# Side chains at the interface of a minibinder and a streptococcal phage-related protein

The target was a phage-related protein from Streptococcus.

Target sequence: MHTIYFYKDKHGNQPVLDYMKELASLNSKDSRIKLNKLNDYIELLSQQGTRAGEPYIKHLEAEIWELRPLRDRILFVAWIDGSFVLLHHFVKKTQKTPRREIEKAKRELQDLKERGLKDEE

Starting binder sequence: SDAEHRREMRRAFRRLMHVLRTGGLAPPQQFFFYQMGRPVAADRRLTPEGKARAMRFLLDFAQRKVAAQ

Backbone model:
Amino acid sequence: MHTIYFYKDKHGNQPVLDYMKELASLNSKDSRIKLNKLNDYIELLSQQGTRAGEPYIKHLEAEIWELRPLRDRILFVAWIDGSFVLLHHFVKKTQKTPRREIEKAKRELQDLKERGLKDEE
Amino acid sequence: SDAEHRREMRRAFRRLMHVLRTGGLAPPQQFFFYQMGRPVAADRRLTPEGKARAMRFLLDFAQRKVAAQ
């Protein structure tokens, strides 16, 4: 089973975790459906890694992978000791993942490589 | 009252930690729920009602995972 981390930027924002907290705080059926699906897909990643494959998980390019729950997309990378780091989310609006989201994920990965996962306790 | 909400959040978090410690979940699953629960309890951007709802969701979800084993 693979450990799942949430990327934290240098300002303390955790894009994926913050989105999930927002969904969890809402009182709508839509937010509950989205949150449950996100949790299921993250658990699948934790249990099977990238071997889960399509349609759940897709390799995009270089180190960047994509979870595909409903219309949500979570970009992630493999990390140390068989772990994964969830970088950020976006809502699918086109068939292909927008270039800007992939480039953002690459910048997030670079930041992660420079600062590590240290919680800054 | 802020004090009442802080006490409620501490109780909810302690219940979550009890489920994680006693439920037989694998260490990565325990860590996942810990990672979510602590930031929710401390999040100043959420309303007290929103935090309570989020913590209830996390607890229910953890309990469902324990039951499904």

All structures and binding outcomes here were computed, and none was checked by experiment.

## Helix 2, helix 3 and the neighboring loops

The first mutant, R45->Q, changed a binder loop arginine that formed a salt bridge with target D18 and lay near the like-charged target K21. Following this substitution, the binder was predicted to bind far more weakly. It had no reliable modelled pose, which suggested that the salt bridge mattered more than any repulsion from the lysine. The starting design remained the parent sequence, the best so far and the basis for the next mutant.

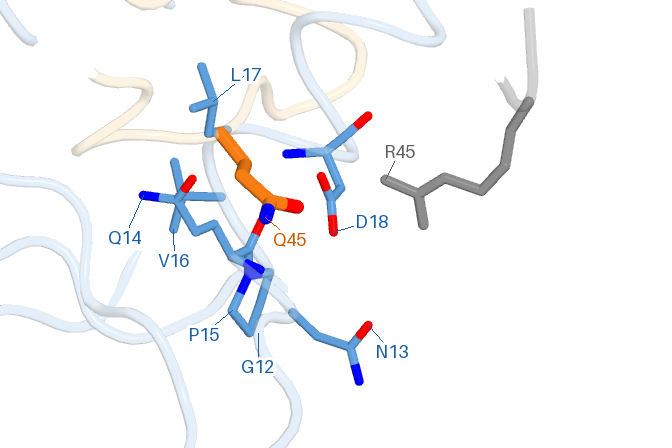
R45->Q laid onto the parent's pose, with the old side chain in gray, the new one in orange, and target residues G12 through D18 in blue. Each close-up shows one of several predicted models, with close polar atoms joined by dashes; the text follows the consensus of the predictions, so the two can differ.

F32->R/R45->E/R53->E altered the same arginine, along with F32 in helix 2, which lay against target F6 and I42, and R53 in helix 3, which hydrogen-bonded to the backbone of target S25. This variant probably bound far less strongly, according to the prediction, and could not be placed with confidence. A charge in a hydrophobic patch and an acid facing target D18 were both plausible causes, but no substitution could be singled out.

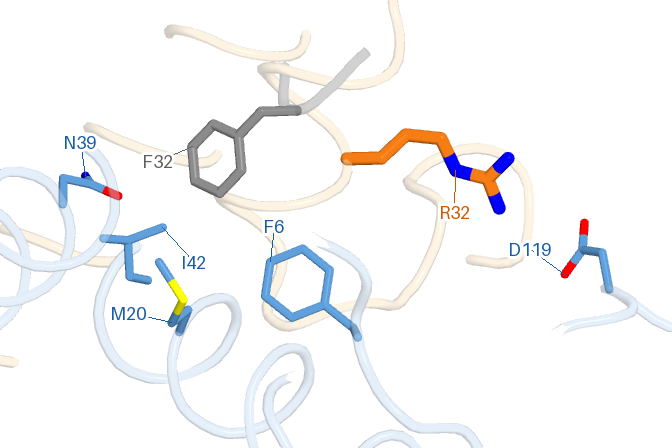
F32->R laid onto the parent's pose, near target F6, M20 and I42.

R53->N came next. Besides its hydrogen bond, the arginine touched target L26 and N27 and sat near the positive target R32. The predicted verdict: no real gain or loss, so it was not kept. Asparagine rested on target S25 and preserved the backbone hydrogen bond, so arginine's longer reach seemed dispensable.

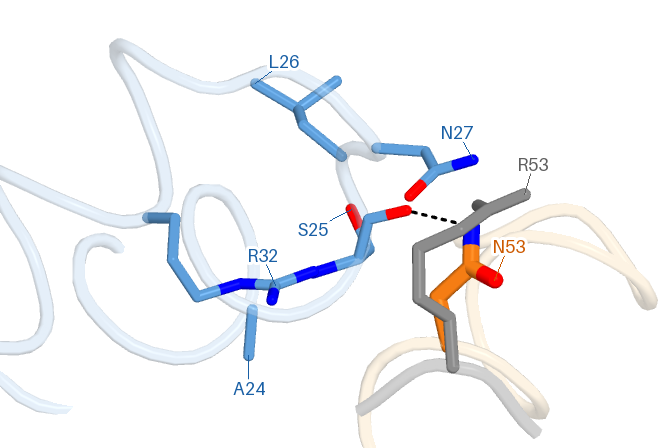
R53->N beside target S25, L26, N27 and R32.

A26->T/P39->D/R45->G changed a loop contact with target M1, a helix 2 contact with target L17, and the salt bridge to target D18. With these substitutions, the binder was expected to bind far more weakly. No dependable pose emerged. Losing binder R45 may have been enough, though the other changes could have contributed.

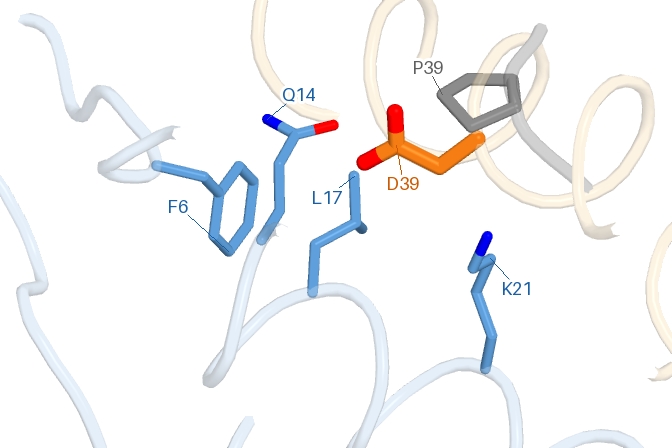
P39->D laid onto the parent's pose, near target L17 and K21.

A26->M/F31->I/G50->Q replaced the alanine on target M1, a helix 2 ring on target T3 and Y5, and a helix 3 glycine that grazed target A24 and S25. The modelling indicated that this variant probably bound much less strongly. Methionine still touched target M1 and glutamine met target S25, but isoleucine reached only target T3. The backbone hydrogen bond between binder A54 and target A24 also disappeared. These changes did not clearly explain so large a drop.

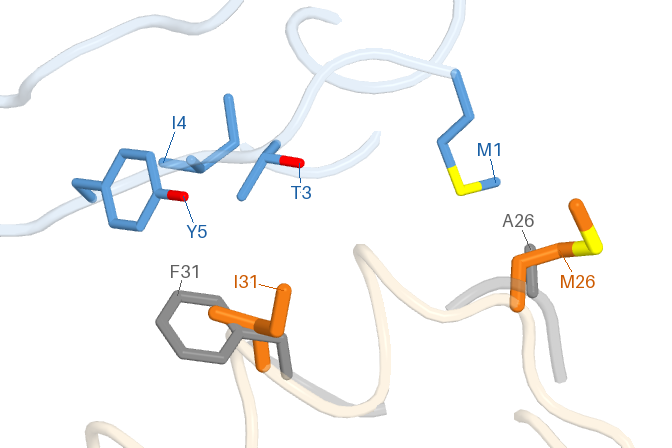
F31->I and A26->M with target M1, T3 and Y5.

L46->A shortened a loop leucine that leaned on target S25. This was one to drop, with far worse predicted binding. Its position on the target became uncertain. The leucine may have supported the binder's own loop, since its modest target contact hardly accounted for the result.

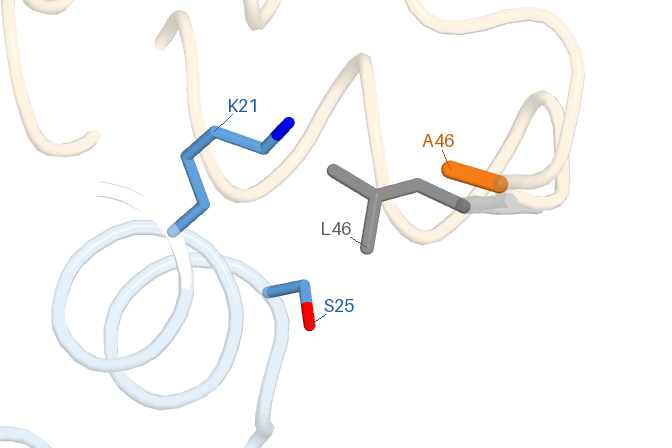
L46->A near target K21 and S25.

R53->L put a hydrophobic residue where arginine had bonded to the backbone of target S25. Following the change, computed binding was far weaker, with no trustworthy pose. Asparagine had been tolerated here, so the position likely needed a side chain able to donate a hydrogen bond.

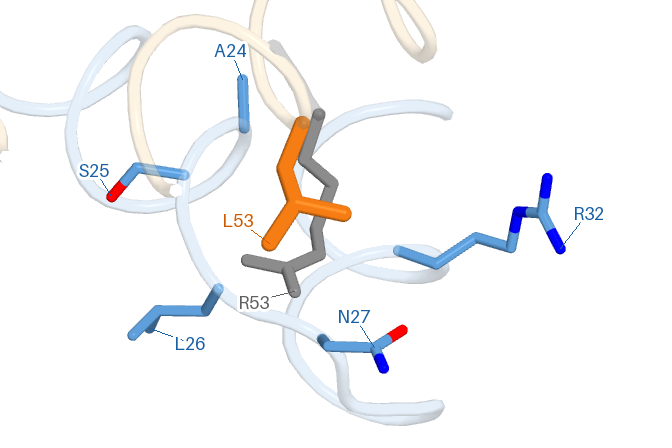
R53->L beside target S25, L26 and N27.

Q35->W replaced a helix 2 glutamine that hydrogen-bonded to the backbone of target I4 and touched target F6. By prediction, the variant probably bound far less strongly. It settled into no convincing pose, perhaps because the bulky indole could not fit so close to the target's strand.

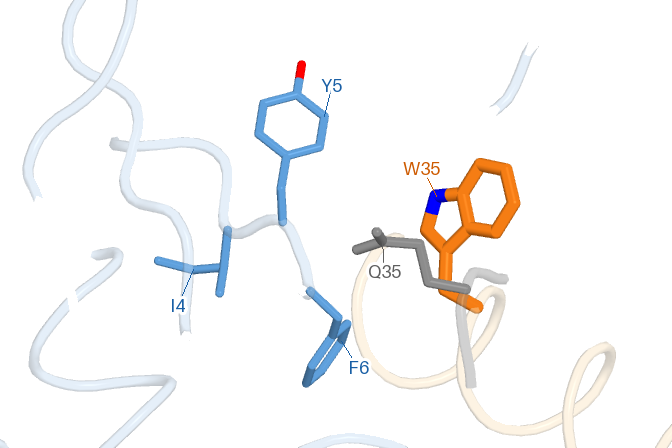
Q35->W next to target I4, Y5 and F6.

F57->Y added a hydroxyl to a helix 3 ring lying against target R32, L35 and N36. This one was a keeper, predicted to bind far better, and it became the parent sequence. Tyrosine stayed against target R32 and L35 while hydrogen-bonding to target N36 and N39. Giving those amides a polar partner apparently outweighed the loss of the backbone bond between binder A54 and target A24.

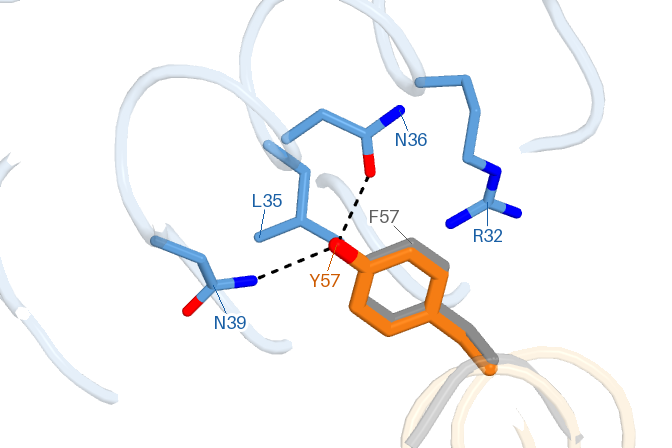
F57->Y among target R32, L35, N36 and N39.

## The target's N-terminus and helices

F31->H/R53->N/F61->R changed the ring on target T3 and Y5, the arginine at target S25, and a helix 3 phenylalanine on target N39. Following these substitutions, the binder was predicted to bind more strongly, and all three were carried forward.

Histidine kept the old ring's contacts, and asparagine kept the bond to target S25. Binder R61 added salt bridges to target D40 and E43 and a hydrogen bond to target N36. Elsewhere, binder P28 met target H2, binder A54 regained its backbone bond, and binder L46 left target S25. Pairing arginine with the acidic patch was a plausible source of the gain, but it was never tested alone.

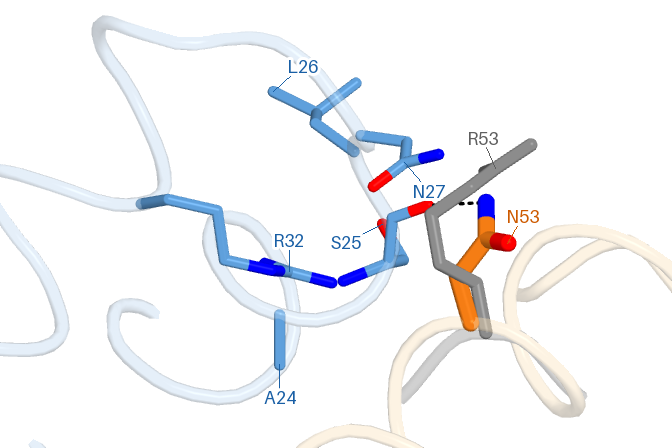
R53->N with target A24 through N27 and R32.

Q29->R placed a positive charge on a helix 2 position that touched target M1. The variant probably bound less strongly, judging by the computation. Arginine still touched that methionine, while binder P28 lost target H2 and binder F32 gained target N39. A small shift in seating may have been responsible, though the contacts gave no clear cause.

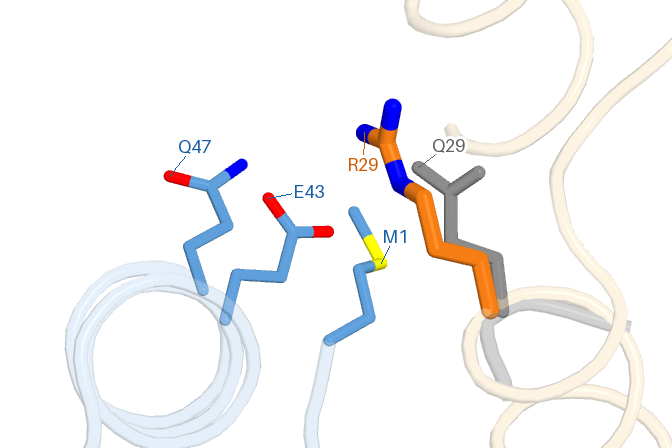
Q29->R with target M1, E43 and Q47.

H31->K/Q35->F/P39->Q changed helix 2 where it met target T3 through F6 and L17. The predicted balance was about even, and the parent sequence stayed. Lysine found no stable partner, and binder A26, P28 and Q29 lost contacts at the target's N-terminus. Phenylalanine gave up the bond to target I4 but lay against target F6, L17 and E121, while glutamine kept the L17 contact. The new packing may have offset the losses.

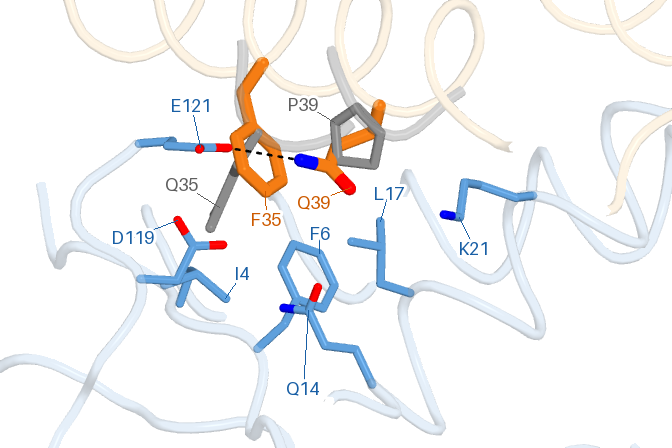
Q35->F and P39->Q with target F6, L17, K21 and E121.

M36->V shortened a helix 2 methionine nestled against target F6, L17 and M20. After this substitution, the binder was expected to bind about as strongly as before, and it was not adopted. Valine retained target F6 and L17, suggesting that reaching M20 added little.

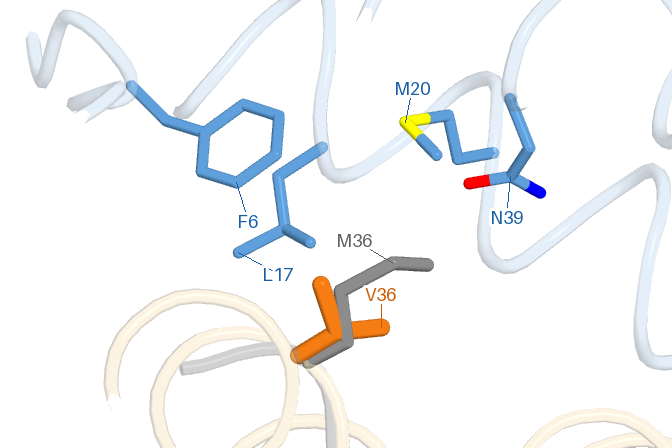
M36->V facing target F6, L17 and M20.

Q29->E turned the glutamine on target M1 into an acid. In the model, this variant probably bound about as strongly, leaving the parent sequence unchanged. The methionine contact persisted. Glutamate's resemblance to glutamine in shape might explain why it was tolerated where the longer, positive arginine was not.

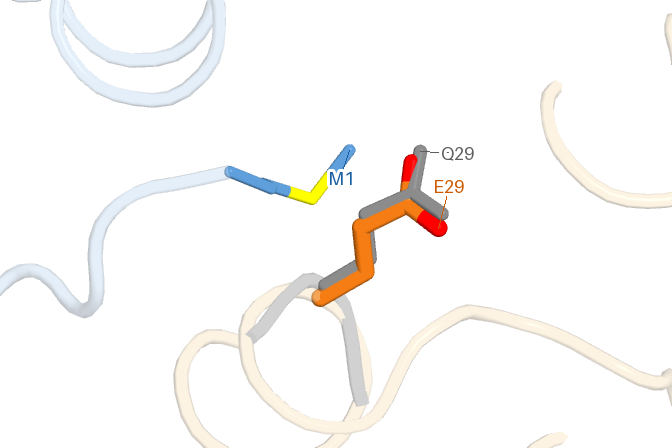
Q29->E beside target M1.

## Polar side chains on the target's helices

Y57->H replaced the tyrosine that rested on target R32 and L35 and bonded to target N36 and N39. The variant was dropped, with worse predicted binding. Histidine held only the contact with target L35, probably because it was too short to reach the asparagines as the hydroxyl had.

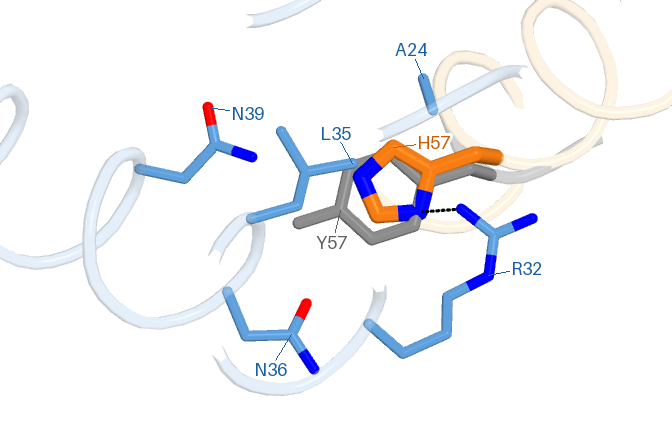
Y57->H among target R32, L35, N36 and N39.

K65->R exchanged a helix 3 lysine that lay along target E43 and formed a salt bridge with it. Following the swap, computed binding was about the same, so lysine stayed. Arginine preserved the salt bridge, suggesting that either positive side chain would serve.

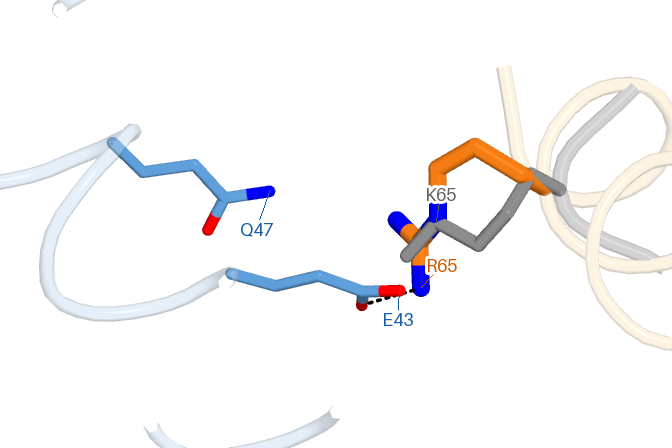
K65->R near target E43 and Q47.

P39->S replaced the helix 2 proline on target L17. The variant probably bound more strongly, the prediction indicated, and it was kept. Serine retained that contact and also reached target K21, forming a hydrogen bond. The new bond likely helped, and removing a proline may also have steadied the helix.

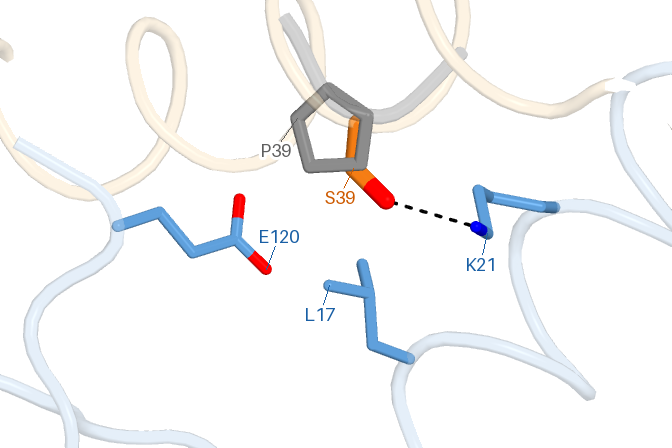
P39->S with target L17, K21 and E120.

## The whole interface

The best design carried F31->H/P39->S/R53->N/F57->Y/F61->R. It had a confidently modelled interface and was predicted to bind far better than the start.

Final binder sequence: SDAEHRREMRRAFRRLMHVLRTGGLAPPQQHFFYQMGRSVAADRRLTPEGKANAMRYLLDRAQRKVAAQ

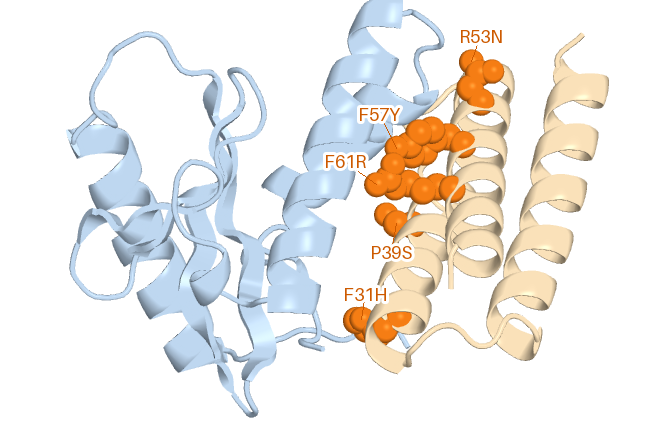
The final complex, with the target in pale blue, the binder in pale orange, and side chains that differ from the start as orange spheres.

On binder helix 3, the predictions most clearly favored tyrosine at 57, able both to pack and to hydrogen-bond with target N36 and N39. They also favored a hydrogen bond donor at 53 for the backbone of target S25. Positive residues at 61 and 65 suited the target's acidic D40 and E43 patch, although the benefit of R61 was never isolated.

On helix 2, the favored design had hydrophobic residues at 32 and 36 around target F6, a ring at 31, glutamine at 35 along the target's strand, and serine at 39 facing target K21. In the following loop, the predictions favored keeping binder R45 opposite target D18, with L46 beside it.

The changes to avoid, by the same predictions, were removing the positive charge at binder position 45, trimming 46 to alanine, and introducing leucine at 53, tryptophan at 35, histidine at 57 or arginine at 29.